Student: The target is a UPF0033 domain-containing protein from Magnetococcus.

Target sequence: MTTQFALDHITPDHSVDASNLLCPMPILKAESAMMEVKRGGVLEVRATDRGITKDLPAWSDVNGHQFLGFKEEGNLFIGLVRKG

Starting binder: PSVRSMIKLVLFLVKILGERGIDHKRGAKSIIDFLEKKLPDFSDDELKELYDSLKEHAKNIKDENEKKMLEEIISFLEEYIKKRNQ

Predicted structure:
Amino acid sequence: MTTQFALDHITPDHSVDASNLLCPMPILKAESAMMEVKRGGVLEVRATDRGITKDLPAWSDVNGHQFLGFKEEGNLFIGLVRKG
Amino acid sequence: PSVRSMIKLVLFLVKILGERGIDHKRGAKSIIDFLEKKLPDFSDDELKELYDSLKEHAKNIKDENEKKMLEEIISFLEEYIKKRNQ
Repeated sequence: MTTQFALDHITPDHSVDASNLLCPMPILKAESAMMEVKRGGVLEVRATDRGITKDLPAWSDVNGHQFLGFKEEGNLFIGLVRKG
Repeated sequence: PSVRSMIKLVLFLVKILGERGIDHKRGAKSIIDFLEKKLPDFSDDELKELYDSLKEHAKNIKDENEKKMLEEIISFLEEYIKKRNQ
């Protein structure tokens, strides 16, 4: 798992805002947004639902993506996933 | 999106909603609302594959809430396929 310092050096290719949305909406938005990211590209997922900290890594694993880690800004969880 | 990726997504969502204790009716509704937007993109053969695969997976689900959730989604698909063929 990449540390937050290292994550700050990663520029996402696409970002999706799922703030203030509950399960399963953040995952649904990530799924749709990942279709626009090419292999090796990085998707950023912004969410406020704490469940994303378990769901996004699990979703990444099931789909063959590389979960890079989370950054936190206040109540915001910012997940980074590299498309596999 | 491929039918295989849709199968994986539905099963994943059922699992995480079940782990969260989300009632099968609420969980199924959220997944069905998403499916209604995507199903027009699938062929009749792809819809049948989705339906058959989810039916097969439902047989192996031990958690009663998760099983009911998936069965509601399967019932929705059955009705969707019937209406599309009219």

Every structure and binding outcome here is a computational prediction rather than a measurement.

What does L9I/L17I do in the binder?

Tutor: Predicted binding is essentially unchanged, so the starting design remains the incumbent. Binder position 9 still rests against target E31. Position 17 keeps target P24 but gives up C23, which binder I22 picks up. Isoleucine matches leucine in size and hydrophobicity, which may explain the tolerance.

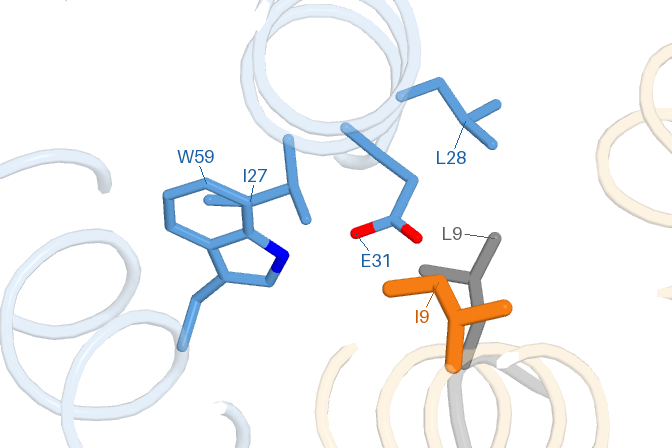
L9I near target I27, L28, E31 and W59, with the old side chain gray, the new one orange and target residues blue. Dashes in these pictures mark polar contacts in a single prediction; the text counts only contacts that most of the models share.

Student: What about I16L/L17Y?

Tutor: Predicted affinity decreases sharply. In the incumbent, I16 lies against target C23 and D55, and L17 against target C23 and P24. The new design has no reliable pose, so crowding by the tyrosine ring is only a guess.

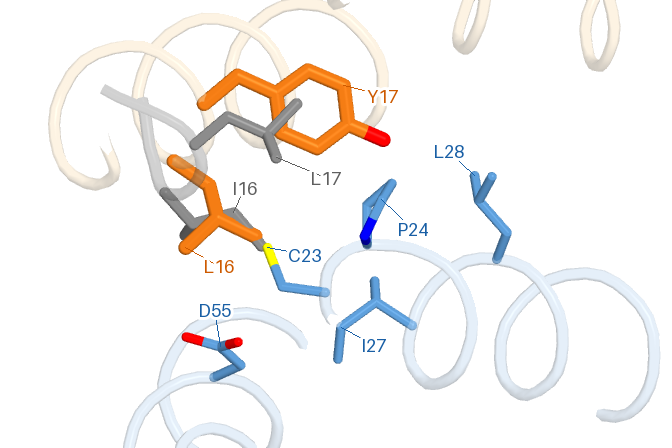
I16L/L17Y with target C23, P24, I27, L28 and D55.

Student: And K8E/F34L?

Tutor: It is far less likely to bind, by the model, and cannot be confidently placed. Binder K8 only grazes target V62 and N63, whereas binder F34 covers target L28. Losing that ring may matter, but so may the charge reversal.

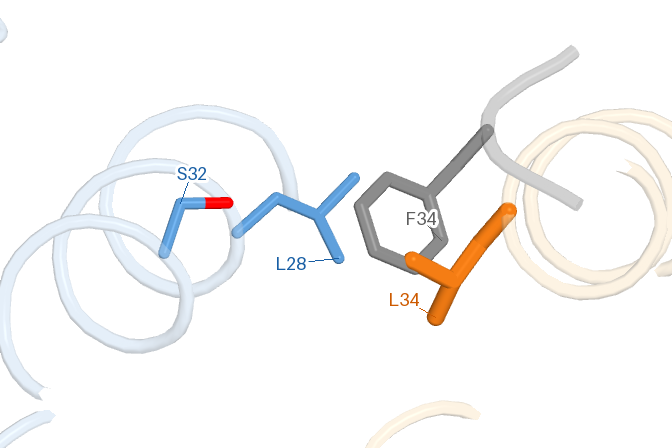
F34L beside target L28 and S32.

Student: How does L13K/I16R fare?

Tutor: The pair is predicted to be very damaging, leaving no dependable pose. Binder L13 normally meets target I27 and L28, and binder I16 meets target C23 and D55. Burying two charges on this mostly nonpolar patch is probably costly, even with an aspartate nearby.

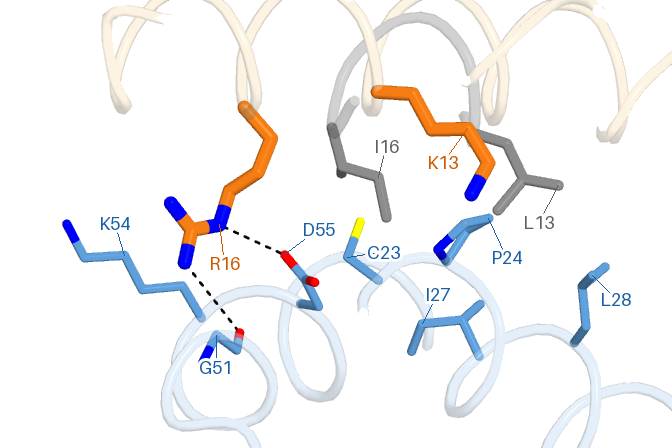
L13K/I16R near target C23, I27, L28 and D55.

Student: What happens with L17R/F34L?

Tutor: Predicted binding is greatly reduced, and the placement is uncertain. Both replacements alter hydrophobic contacts, binder L17's with target C23 and P24 and binder F34's with target L28. Either could be responsible.

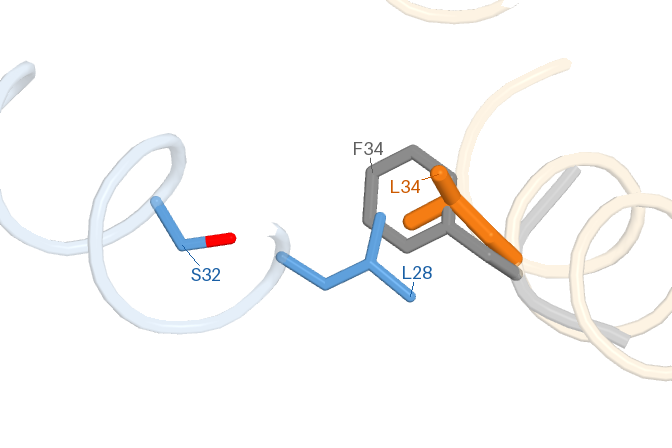
F34L laid onto the incumbent's pose, beside target L28 and S32.

Student: And F12M/L13R?

Tutor: This is predicted to diminish binding severely, with no convincing arrangement. Binder F12 nestles among target I27, A58, W59 and V62. Methionine may fill that hydrophobic site less well than a flat ring, while arginine brings charge toward target I27 and L28.

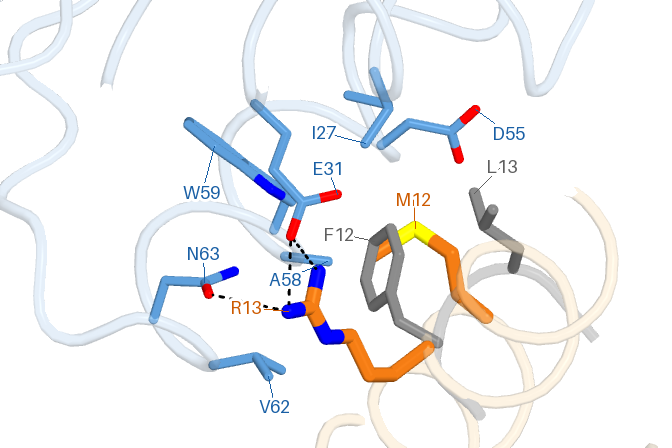
F12M/L13R among target I27, E31, A58, W59 and V62.

Student: What does L17A/S30D give?

Tutor: Predicted binding is improved, and this design becomes the incumbent. Binder A17 only brushes target C23, while binder D30 keeps serine's contact with target P24 and adds M25. Binder L13 now reaches target P24, and binder I22 and R26 meet target C23, the arginine by a hydrogen bond to its backbone. Binder R20 loses target C23, the D49 salt bridge and the G51 backbone hydrogen bond. Perhaps the smaller alanine lets its neighbours settle around this target loop, though neither replacement can be credited alone.

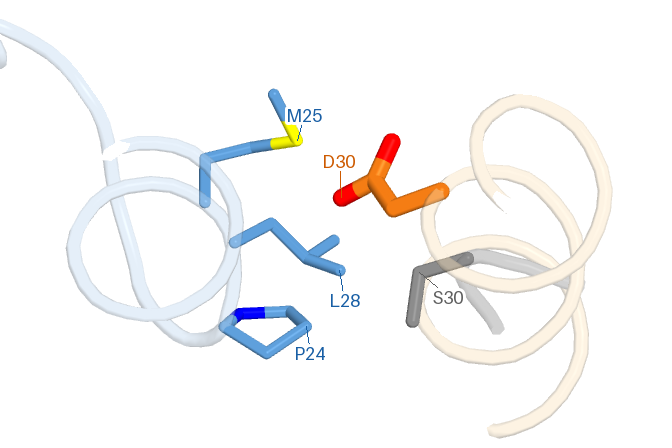
S30D beside target P24, M25 and L28.

Student: From that incumbent, what about F12V/D30Y?

Tutor: Predicted affinity decreases steeply. Binder V12 keeps target W59 and V62 but loses I27 and A58, suggesting that valine is too small for the site. Binder Y30 keeps target P24 but not M25. Binder I16 and R26 also let go of target C23, and binder L13 of target P24.

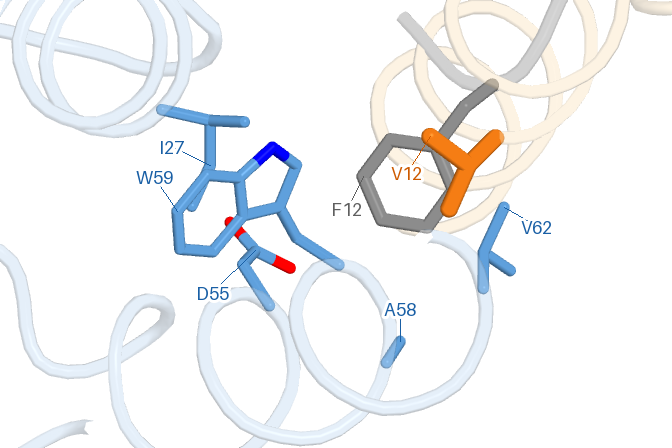
F12V among target I27, D55, A58, W59 and V62.

Student: And F12R/R26L?

Tutor: By the model, it is much less likely to bind, and no clear pose emerges. Position 12 presents a charge to a hydrophobic site, and leucine's side chain cannot make binder R26's hydrogen bond to target C23. Both plausibly contribute.

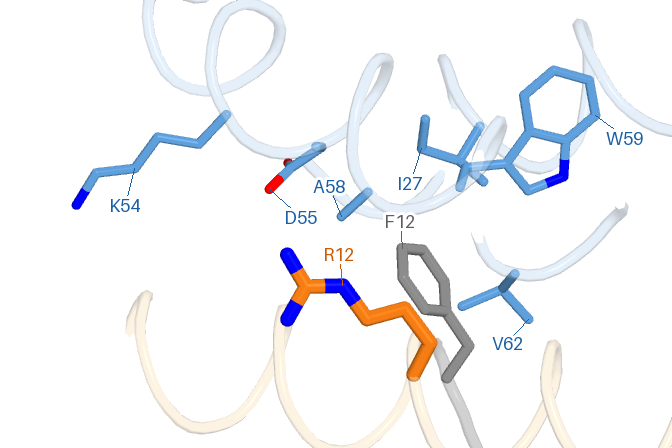
F12R near target I27, D55, A58, W59 and V62.

Student: How about F12Y/L13F?

Tutor: Predicted binding is strongly reduced. Without a trustworthy pose the cause is unclear. Tyrosine's hydroxyl may be awkward to bury near target W59, or phenylalanine may be too bulky where binder L13 meets target P24, I27 and L28.

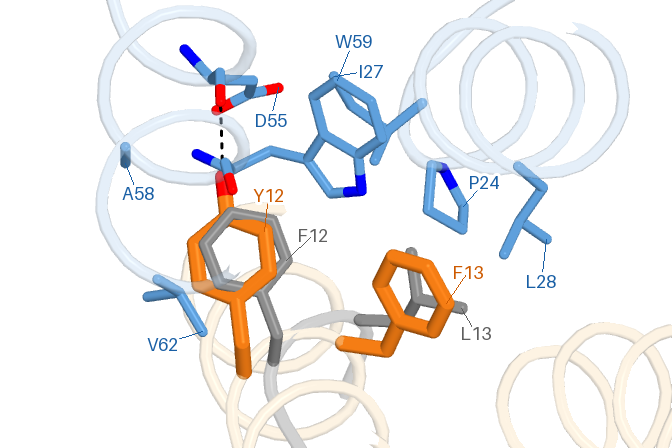
F12Y/L13F with target P24, I27, L28, W59 and V62.

Student: What comes of I22F/D30W?

Tutor: It is predicted to be highly damaging, and the docking is unresolved. The incumbent's I22 touches target C23, and its D30 touches target P24 and M25. Two large rings may not fit around that stretch.

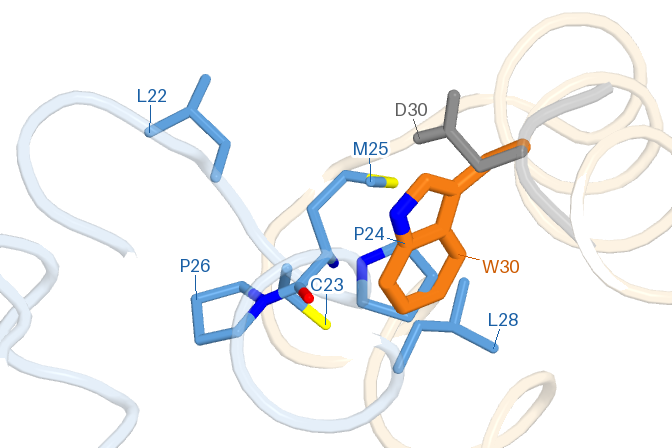
D30W laid onto the incumbent's pose, near target C23, P24, M25 and L28.

Student: And L13Q/I22F?

Tutor: Predicted affinity decreases greatly, again without a reliable pose. Glutamine offers a polar amide to target P24, I27 and L28, likely a poor match, and the larger binder residue 22 may crowd target C23.

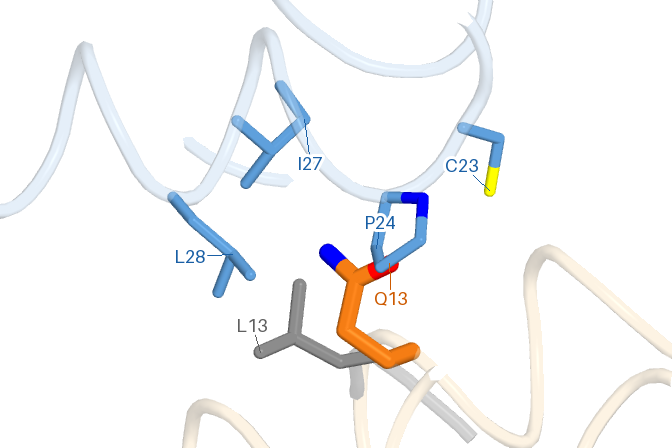
L13Q beside target C23, P24, I27 and L28.

Student: What does A17R/K38V do?

Tutor: It is predicted to diminish binding heavily, and the binder shifts. Its R17 finds no stable partner, where alanine skimmed target C23. Its position 38 trades packing on target M35 for a glancing touch on M25. Binder L13 loses target L28, and binder I16 loses target C23 and D55. Accommodating the long arginine may displace the helix, though the lost M35 contact could also matter.

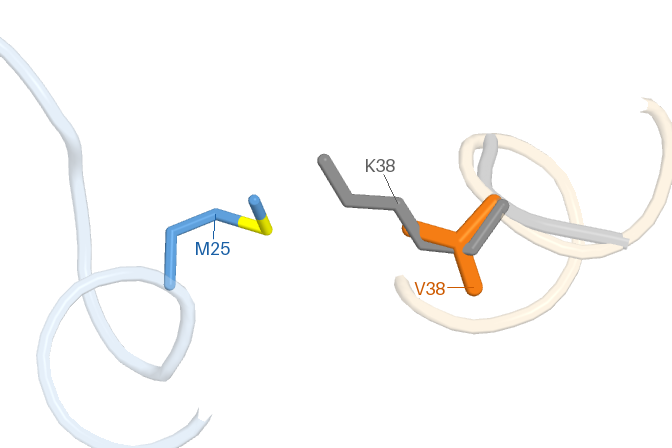
K38V near target M25, with the old binder laid onto the new pose.

Student: And L9N/R26E?

Tutor: Predicted binding is much reduced. Binder N9 keeps leucine's contact with target E31 and adds hydrogen bonds to E31, W59 and N63. However, binder E26 cannot donate arginine's hydrogen bond to the target C23 backbone, and binder L13 and D30 leave target P24, although binder I16 gains it. New hydrogen bonds may not repay the cost of shedding water, or the losses at the loop.

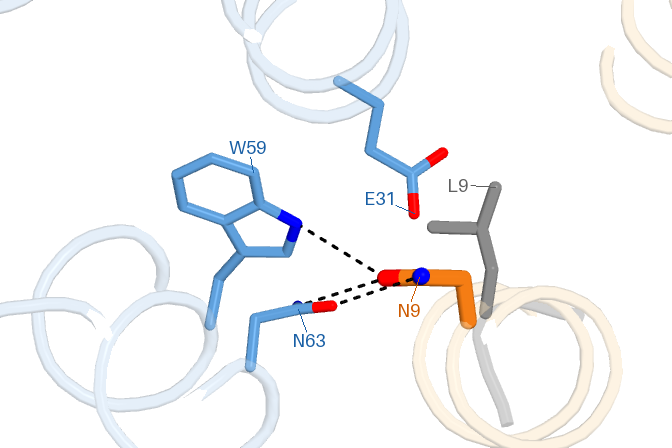
L9N with target E31, W59 and N63.

Student: How does I16R/F34K turn out?

Tutor: The model makes it far less likely to bind and gives no firm placement. Charges replace binder I16, against target C23 and D55, and binder F34, against target L28 and E31. The nearby acids apparently do not compensate for the lost hydrophobic packing.

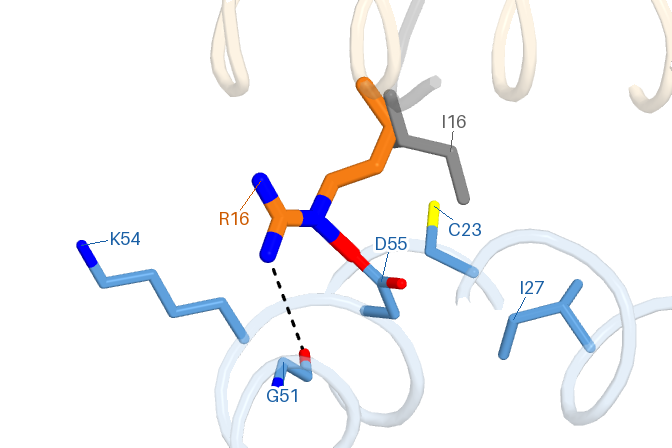
I16R near target C23, I27, G51, K54 and D55.

Student: What about R20M/D30M?

Tutor: Predicted affinity decreases markedly, and the pose is uncertain. Methionine cannot form binder R20's salt bridge with target D55, and at position 30 it may be too long beside target P24 and M25.

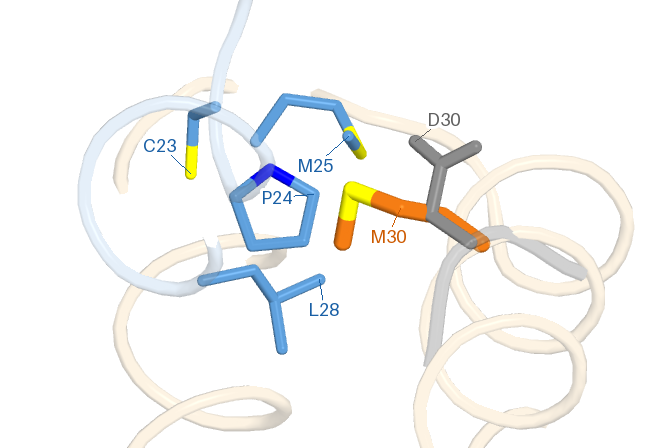
D30M laid onto the incumbent's pose, beside target C23, P24, M25 and L28.

Student: And K8R/L13A?

Tutor: This pair is predicted to boost binding, giving a new incumbent. Where lysine only grazed target V62, binder R8 hydrogen-bonds to target N63. Binder A13 keeps target P24 but gives up I27 and L28. Meanwhile binder P1, L9 and I16 gain target M35, L28 and P24 respectively. A small nonpolar residue may let the helix sit closer, but its effect cannot be separated from arginine's.

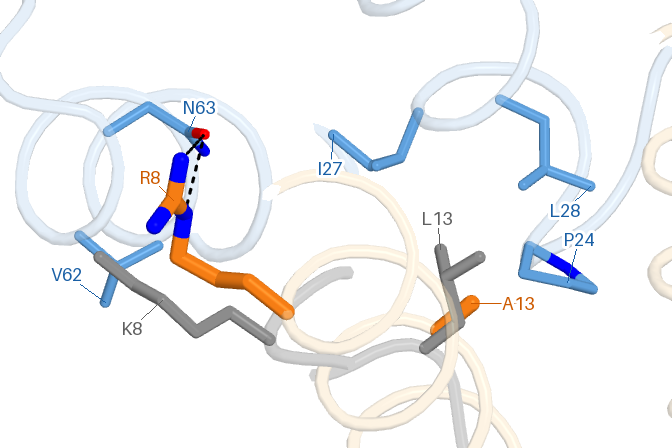
K8R/L13A with target P24, I27, L28, V62 and N63.

Student: Which design is best overall?

Tutor: This incumbent, carrying K8R/L13A/L17A/S30D. Its predicted binding is greatly improved over the start, and its interface is modelled with confidence.

Final binder: PSVRSMIRLVLFAVKIAGERGIDHKRGAKDIIDFLEKKLPDFSDDELKELYDSLKEHAKNIKDENEKKMLEEIISFLEEYIKKRNQ

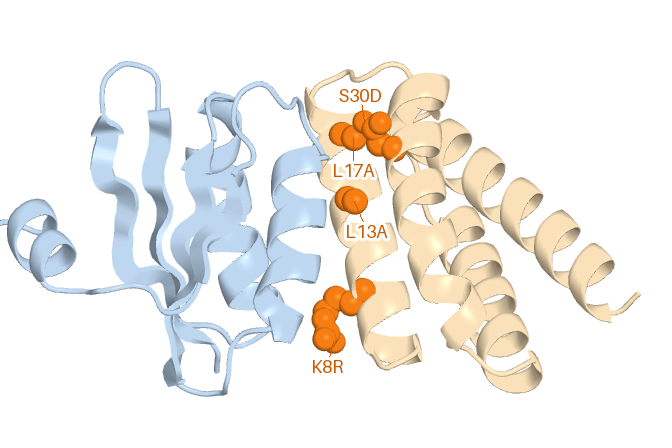
The final complex, with the target pale blue, the binder pale orange and side chains that differ from the start as orange spheres.

Student: So what does this target want from a binder?

Tutor: The predictions favor a closely fitted hydrophobic centre. Binder F12 fills the site formed by target I27, A58, W59 and V62, binder I16 spans target C23, P24, I27 and D55, and binder L9 and F34 cover target L28. At binder positions 13 and 17, facing target P24, they favor alanine.

Around that centre they favor arginines with specific partners: binder R8 with target N63, binder R20 with target D55, and binder R26 with the backbone of target C23. Binder I22, the compact D30 and K38 add packing on target C23, M25 and M35 respectively.

They disfavor replacing either of those phenylalanines, putting charge at binder positions 12, 13, 16, 17 or 34, adding aromatic bulk at 13, 17, 22 or 30, and removing the arginine at 20 or 26. Because the replacements all come in pairs, each single-position preference remains an inference.